The target is an acyl-CoA N-acyltransferase from Dacrymycetaceae.

Target sequence: MEDSFLSKALLVVVIEVKREYAGLRKWDEDEEKRKDEEKTPQDWARELYAGYAALSPKHPKNRDAEVGITLVVPWWGNGFATEVTEWVLQHAFEQLALHRVSLGYFGNPAARRVYDKCGFVQEGVNRKAFWVDGHWVDEVTMGIIDEEYWAKKRALQP

Starting minibinder sequence: SPIEYIILAVFDALDKDKEERAEIIRKAAAEAFGVDEDDVSVESQEVDEDGNTIITFIIKLKDRKARLVVKIDKDGRVSFILQELDN

Backbone model:
Amino acid sequence: MEDSFLSKALLVVVIEVKREYAGLRKWDEDEEKRKDEEKTPQDWARELYAGYAALSPKHPKNRDAEVGITLVVPWWGNGFATEVTEWVLQHAFEQLALHRVSLGYFGNPAARRVYDKCGFVQEGVNRKAFWVDGHWVDEVTMGIIDEEYWAKKRALQP
Amino acid sequence: SPIEYIILAVFDALDKDKEERAEIIRKAAAEAFGVDEDDVSVESQEVDEDGNTIITFIIKLKDRKARLVVKIDKDGRVSFILQELDN
């Protein structure tokens, strides 16, 4: 198959929390919180914005992509990262027919727990790859392949 | 990040009319990609069968083009696709 037939596409999904869950947001001491009745649609969009997920094609002929998930600090600790990751995997394997989804993370045990829960398997470590808060941290690489995704999905069927 | 630049522009455009919304996002895309505003054009702006607003931009890069497709569903949820185009 010619490479020009398969164009590269980055998919970005904005994570937006429903208003009914707005109370789960953690507020910084320096942040000003407006009364709900005073909020414009833009105020709500910015308050309920929890981050984004990105799916980046790596090599089209291999049907693989890298996923990145950015969840902003006020929304951590509520299971949103797991929910978004599962949605991305469903989209990647079911809609895009990918063979493989991969990721890298650093310095974040909570991220590891999310990826383990979603069925990612560790593939390697890039030693001291990132400068973070005054020190070098390892990047852990993980992946999940289509056979593993479908096996897990079949095991969860009623 | 360039991705958040585009996201925040979509939020600023949520209550704007069709032309103003496309203009806000077009300028943000130019900034995010580090190109002149004249290098980003609106290819189309439509509402699909499900009520989703679909805005498509063409971005002229050094020796190629990219297509940015912004989707805003009827509930206001945002996603977008960025495609590198072959000449």
């Amino acid at each position: 198959m010619e490479d020009s037939f398969l164009s590269k596409a980055l998919l970005v999904v904005v994570i937006e929390v429903k208003r009914e869950y707005a109370g789960l947001r953690k507020w910084d001491e320096d942040e000003e919180k407006r009364k709900d009745e005073e909020k414009t649609p833009q105020d709500w969009a910015r308050e309920l914005y929890a981050g984004y997920a990105a799916l980046s094609p790596k090599h089209p002929k291999n049907r693989d992509a890298e996923v990145g998930i950015t969840l902003v600090v006020p929304w951590w600790g509520n299971g949103f990262a797991t929910e978004v990751t599962e949605w991305v995997l469903q989209h990647a394997f079911e809609q895009l027919a990918l063979h493989r989804v991969s990721l890298g993370y650093f310095g974040n045990p909570a991220a590891r727990r999310v990826y383990d829960k979603c069925g990612f398997v560790q593939e390697g470590v890039n030693r001291k790859a990132f400068w973070v808060d005054g020190h070098w941290v390892d990047e852990v690489t993980m992946g999940i392949i289509d056979e593993e995704y479908w096996a897990k999905k079949r095991a969860l069927q009623p | 990040s360039p991705i958040e630049y585009i996201i925040l522009a979509v939020f600023d455009a949520l209550d704007k009319d069709k032309e103003e919304r496309a203009e806000i996002i077009r300028k943000a895309a130019a900034e995010a990609f580090g190109v002149d505003e004249d290098d980003v054009s609106v290819e189309s702006q439509e509402v699909d069968e499900d009520g989703n607003t679909i805005i498509t931009f063409i971005i002229k890069l050094k020796d190629r083009k990219a297509r940015l497709v912004v989707k805003i569903d009827k509930d206001g949820r945002v996603s977008f696709i960025l495609q590198e185009l072959d000449n």

Every structure and every change in binding described here is computed, not measured.

## Variant 1

This variant changes the binder's isoleucine 7 to valine, arginine 77 to leucine and leucine 82 to lysine, and its predicted binding is far weaker than that of the starting design, the current lead. No reliable pose emerges. In the lead, Ile7 of helix 1 rests against target Val14, Tyr49 and Tyr52, while Arg77 and Leu82 of strand 4 hydrogen-bond to the backbone of target Glu16 and Leu10, respectively. No single mutation can be blamed.

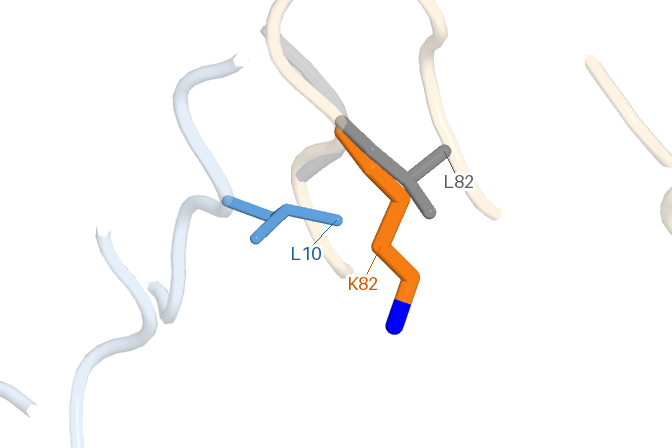
Leucine 82 to lysine near target Leu10, overlaid on the earlier pose, with the old side chain gray, the new one orange and target residues blue. The close-ups each come from a single predicted structure, whose polar contacts are dashed; the description keeps to bonds found in a majority of the models.

## Variant 2

With aspartate 86 to asparagine, predicted binding is essentially unaffected. Neither side chain makes a lasting target contact from this binder loop, which may be why the charge is dispensable. The lead stays.

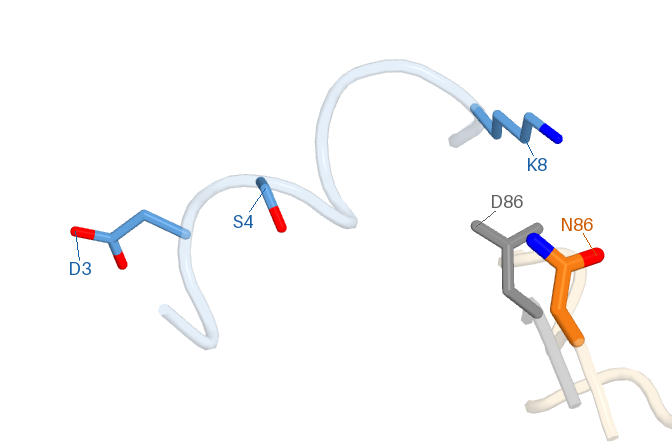
Aspartate 86 to asparagine, with target Asp3, Ser4 and Lys8.

## Variant 3

Valine 78 to tryptophan is predicted to be highly unfavorable for binding. The lead's Val78, in strand 4, meets target Val14 through both a backbone hydrogen bond and its side chain. The variant has no dependable pose, suggesting that a bulky indole cannot fit where the strands pair.

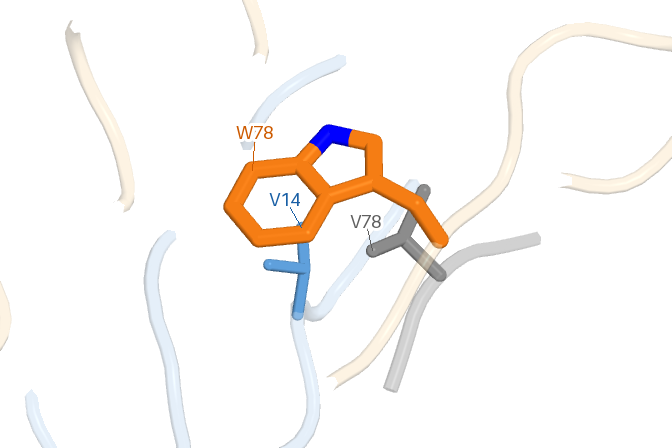
Valine 78 to tryptophan, with target Val14.

## Variant 4

The phenylalanine 11 to serine variant is computed to bind far more weakly than the current lead. Phe11, in binder helix 1, covers target Val14, Ala45 and Tyr49. A small polar serine probably leaves this hydrophobic patch unfilled, and the complex cannot be modelled with confidence.

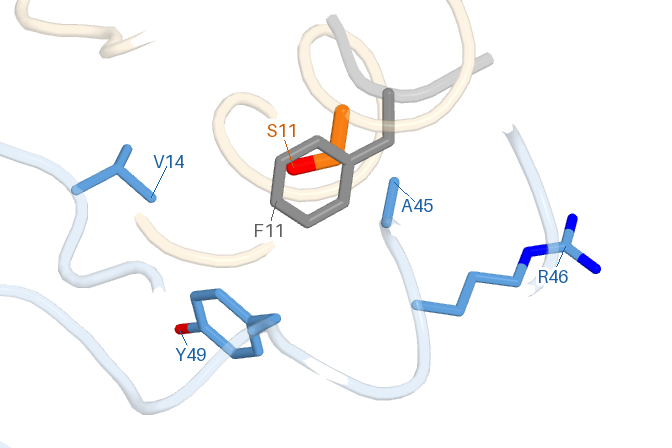
Phenylalanine 11 to serine, with target Val14, Ala45, Arg46 and Tyr49.

## Variant 5

With isoleucine 3 to arginine, aspartate 15 to arginine and leucine 82 to histidine, predicted binding is much worse. In the lead, Ile3 of helix 1 lies against target Val12 and Tyr52, and Asp15, in a loop, hydrogen-bonds to target Gln42. A charge in place of Ile3 could disturb hydrophobic packing, but the variant's pose is too uncertain to tell.

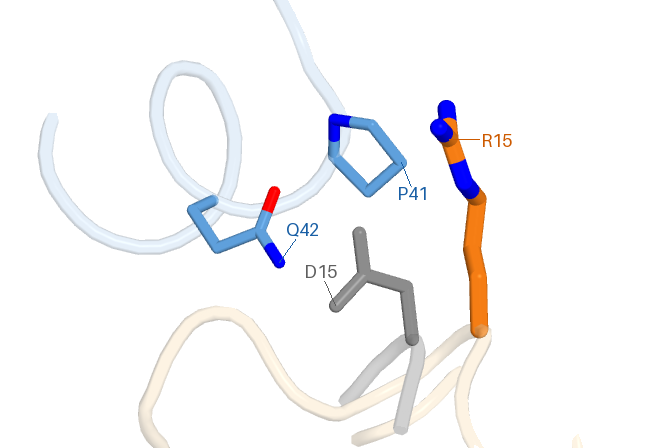
Aspartate 15 to arginine, overlaid on the earlier pose, with target Pro41 and Gln42.

## Variant 6

Leucine 82 to histidine alone is unfavorable for predicted binding. His82 keeps the backbone bond to target Leu10 and adds side-chain contact with it, but binder Phe11 loses touch with target Val14, and binder Ile81 with target Leu11. These losses may contribute, though their cause is unclear. The drop is smaller than in variant 5, so the arginines probably added to that one.

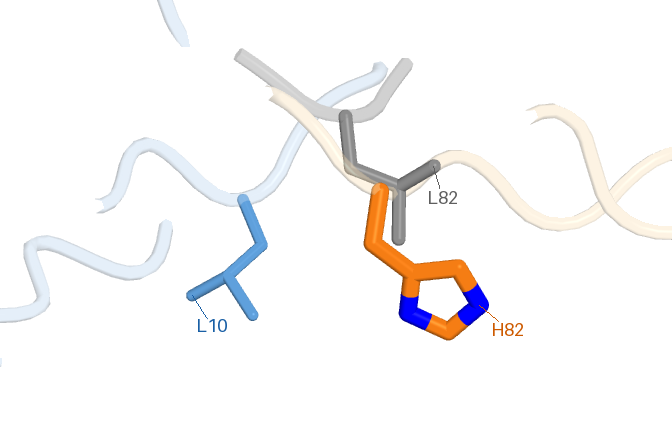
Leucine 82 to histidine, with target Leu10.

## Variant 7

For the phenylalanine 80 to aspartate variant, modelled binding is weaker than the current lead's. Phe80, in binder strand 4, has a backbone bond and side-chain contact with target Val12, whereas Asp80 only grazes target Val12 and Val13. The pose shifts, and binder Val78 loses its backbone bond to target Val14. New links, including a salt bridge from binder Arg77 to target Glu16, do not compensate. A carboxylate appears ill suited to this nonpolar stretch.

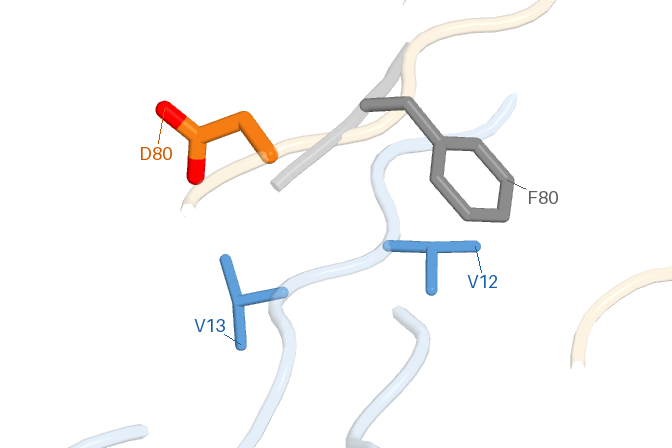
Phenylalanine 80 to aspartate, with target Val12 and Val13.

## Variant 8

With valine 78 to threonine, phenylalanine 80 to isoleucine and leucine 82 to arginine, binding is expected to be far worse. In the lead, these strand 4 residues pair with target Val14, Val12 and Leu10, respectively. No credible pose remains. Added polarity and the loss of an aromatic ring are plausible causes that cannot be separated here.

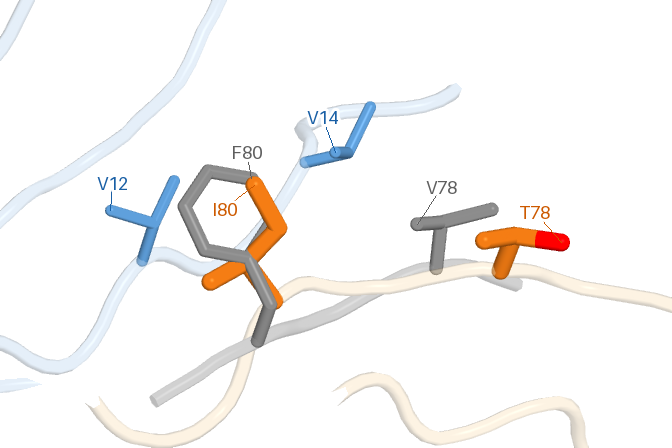
Phenylalanine 80 to isoleucine and valine 78 to threonine, overlaid on the earlier pose, with target Val12 and Val14.

## Variant 9

Together, aspartate 12 to tyrosine, valine 78 to phenylalanine and phenylalanine 80 to methionine are predicted to be unfavorable. The pose is unreliable. Tyrosine cannot replace the salt bridge from Asp12, in binder helix 1, to target Arg46, and Phe78 may crowd the strand pairing, as suspected for tryptophan. Each mutation's share is unknown.

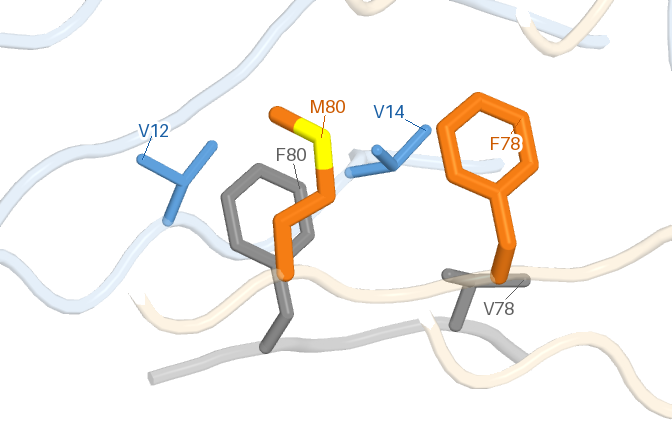
Phenylalanine 80 to methionine and valine 78 to phenylalanine, with target Val12 and Val14.

## Variant 10

The leucine 82 to tyrosine variant has predicted binding on par with the current lead's and is not kept. Tyr82 preserves the backbone bond to target Leu10, which needs no particular side chain. Since this larger ring is tolerated, size alone is unlikely to explain the histidine result.

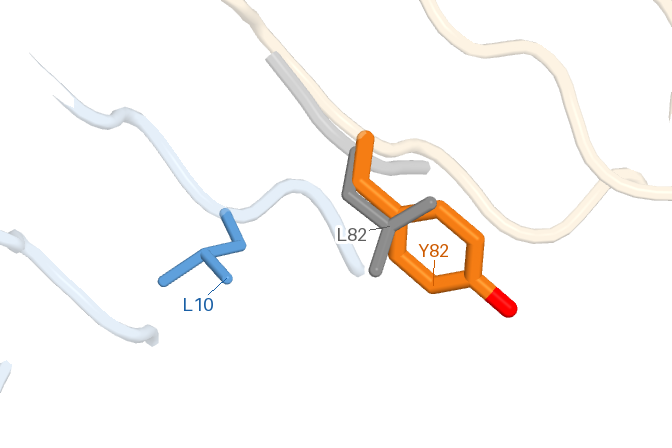
Leucine 82 to tyrosine, with target Leu10.

## Variant 11

With glutamate 84 to glutamine, computed binding is about the same. This strand 4 residue trades its backbone bond to target Lys8 for contact with target Leu6 and Ser7, while binder Ile81 loses target Leu11. This end of the pairing seems adaptable. The lead stays.

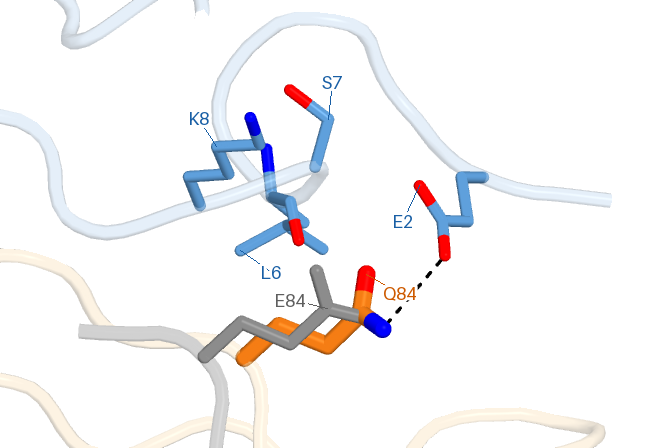
Glutamate 84 to glutamine, with target Glu2, Leu6, Ser7 and Lys8.

## Variant 12

Isoleucine 3 to threonine, isoleucine 81 to leucine and leucine 82 to phenylalanine are jointly neutral for predicted binding. Thr3 still meets target Val12 and Tyr52, perhaps because it is branched like isoleucine. In strand 4, Leu81 still touches target Leu11 and Phe82 keeps the backbone bond to target Leu10. Binder Phe11 loses target Val14 without evident cost. The mutations are not kept.

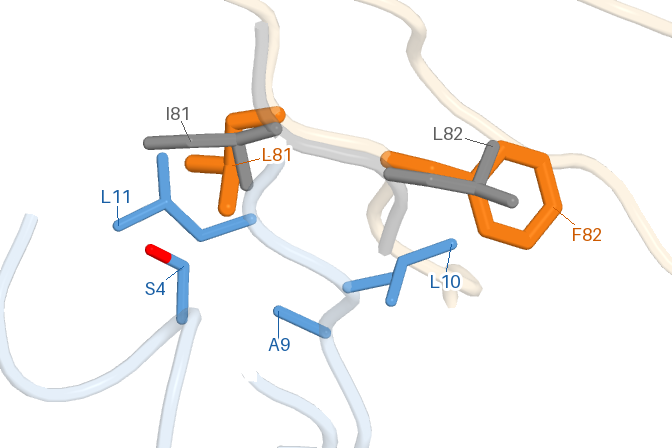
Isoleucine 81 to leucine and leucine 82 to phenylalanine, with target Ser4, Ala9, Leu10 and Leu11.

## Variant 13

The phenylalanine 11 to leucine variant is predicted to bind more strongly than the current lead, and replaces it. Binder Leu11 retains target Ala45 and Tyr49 but not Val14, and nearby binder Leu8 gains contact with Tyr49. Unlike serine, leucine keeps the site hydrophobic, and its smaller size may let helix 1 settle more closely.

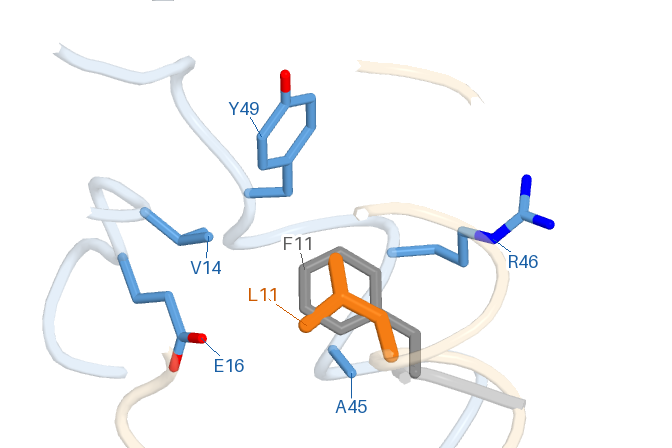
Phenylalanine 11 to leucine, with target Val14, Glu16, Ala45, Arg46 and Tyr49.

## Variant 14

With isoleucine 3 to proline, arginine 77 to isoleucine and aspartate 86 to glutamate, modelled binding is worse. Pro3 only brushes target Val12 and loses Tyr52, and binder Glu4 loses its packing against target Tyr49. Ile77 removes a positive charge that sits near target Lys18 in the lead, but scarcely reaches target Val14. Position 86 still has no stable partner. Looser packing at the start of helix 1 is a plausible cause, though not isolated.

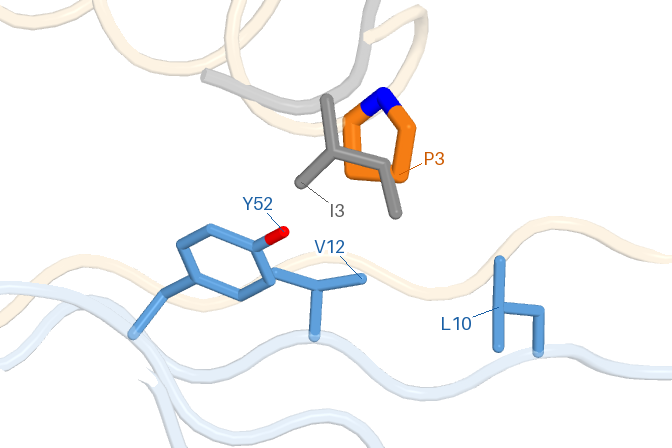
Isoleucine 3 to proline, with target Leu10, Val12 and Tyr52.

## Variant 15

Isoleucine 7 to methionine is strongly unfavorable for predicted binding. The lead's Ile7 sits among target Val14, Tyr49 and Tyr52, and the variant yields no trustworthy pose. Methionine is also hydrophobic, so the site probably depends on isoleucine's particular branched shape.

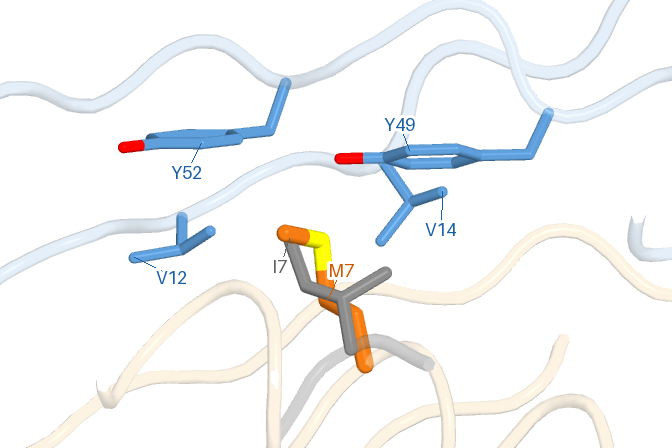
Isoleucine 7 to methionine, with target Val12, Val14, Tyr49 and Tyr52.

## Variant 16

For the serine 79 to aspartate variant, predicted binding matches the current lead's. Both side chains touch target Val13, and binder Glu84 regains its backbone bond to target Lys8. Neighboring strand residues point opposite ways, so position 79 may be more exposed than position 80, where aspartate is costly. The lead stays.

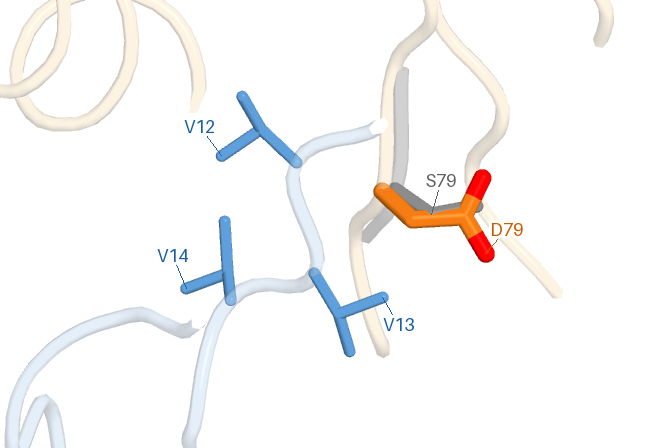
Serine 79 to aspartate, with target Val12, Val13 and Val14.

## Variant 17

With leucine 8 to phenylalanine, valine 10 to isoleucine and serine 79 to alanine, predicted binding is better, and all three join the lead. In helix 1, Phe8 lies against target Arg46 and Tyr49 as leucine did, and position 10 still has no persistent target contact. Ala79 keeps target Val13. Binder Glu4 shifts its packing from target Tyr49 to Tyr52, and binder Val78 gains a backbone hydrogen bond to target Glu16. The broader ring at position 8 may help, but the credit belongs to the set.

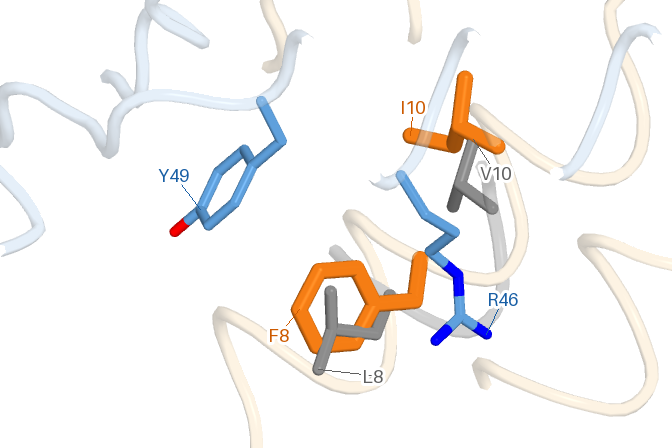
Leucine 8 to phenylalanine and valine 10 to isoleucine, with target Arg46 and Tyr49.

## Variant 18

Leucine 14 to arginine is predicted to be favorable for binding and is kept. Leu14, in binder helix 1, has no regular target partner, whereas Arg14 forms a salt bridge with target Glu16. This charge pairing apparently outweighs the contacts lost between binder Leu11 and target Ala45, binder Asp15 and target Pro41, and binder Val78 and target Glu16.

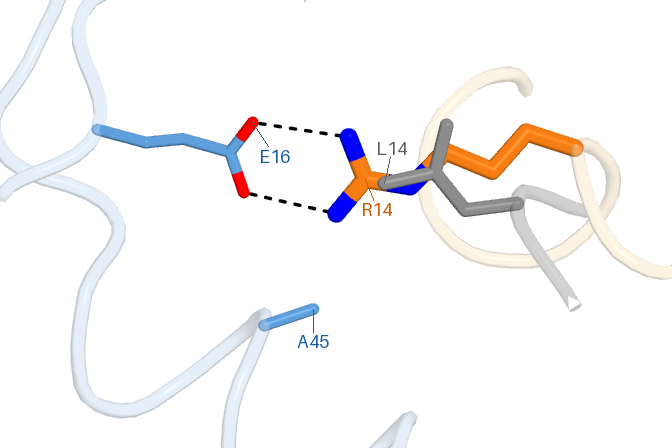
Leucine 14 to arginine, with target Glu16 and Ala45.

## What the predictions favor

The best design is variant 18, which carries Phe8, Ile10, Leu11, Arg14 and Ala79. Its modelled interface is confident, and its predicted binding is far better than the starting design's.

Final sequence: SPIEYIIFAILDARDKDKEERAEIIRKAAAEAFGVDEDDVSVESQEVDEDGNTIITFIIKLKDRKARLVVKIDKDGRVAFILQELDN

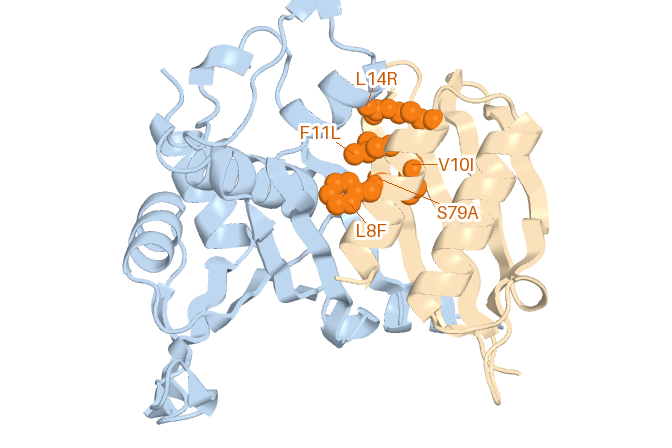
The final complex, with the target pale blue, the binder pale orange and side chains that differ from the start as orange spheres.

The predictions favor a binder strand whose positions 78, 80 and 82 pair backbone to backbone with target Val14, Val12 and Leu10. Position 78 suits a compact valine and position 80 a hydrophobic phenylalanine. Position 82 accepts leucine, tyrosine or phenylalanine, and positions 79, 84 and 86 tolerate the changes tried.

Alongside that strand, they favor a helix that covers target Val12, Val14, Tyr49 and Tyr52 with nonpolar side chains: a branched residue at binder position 3, isoleucine at 7, leucine at 11, and leucine or phenylalanine at 8. Complementary charges flank this patch, with binder Asp12 meeting target Arg46 and binder Arg14 meeting target Glu16. Of these, only Arg14 is tested alone.

The predictions argue against methionine at binder position 7, serine at 11, tryptophan at 78, aspartate at 80 and histidine at 82. Proline or arginine at 3 and positive charge at 82 are suspect too, though they appear only in combinations.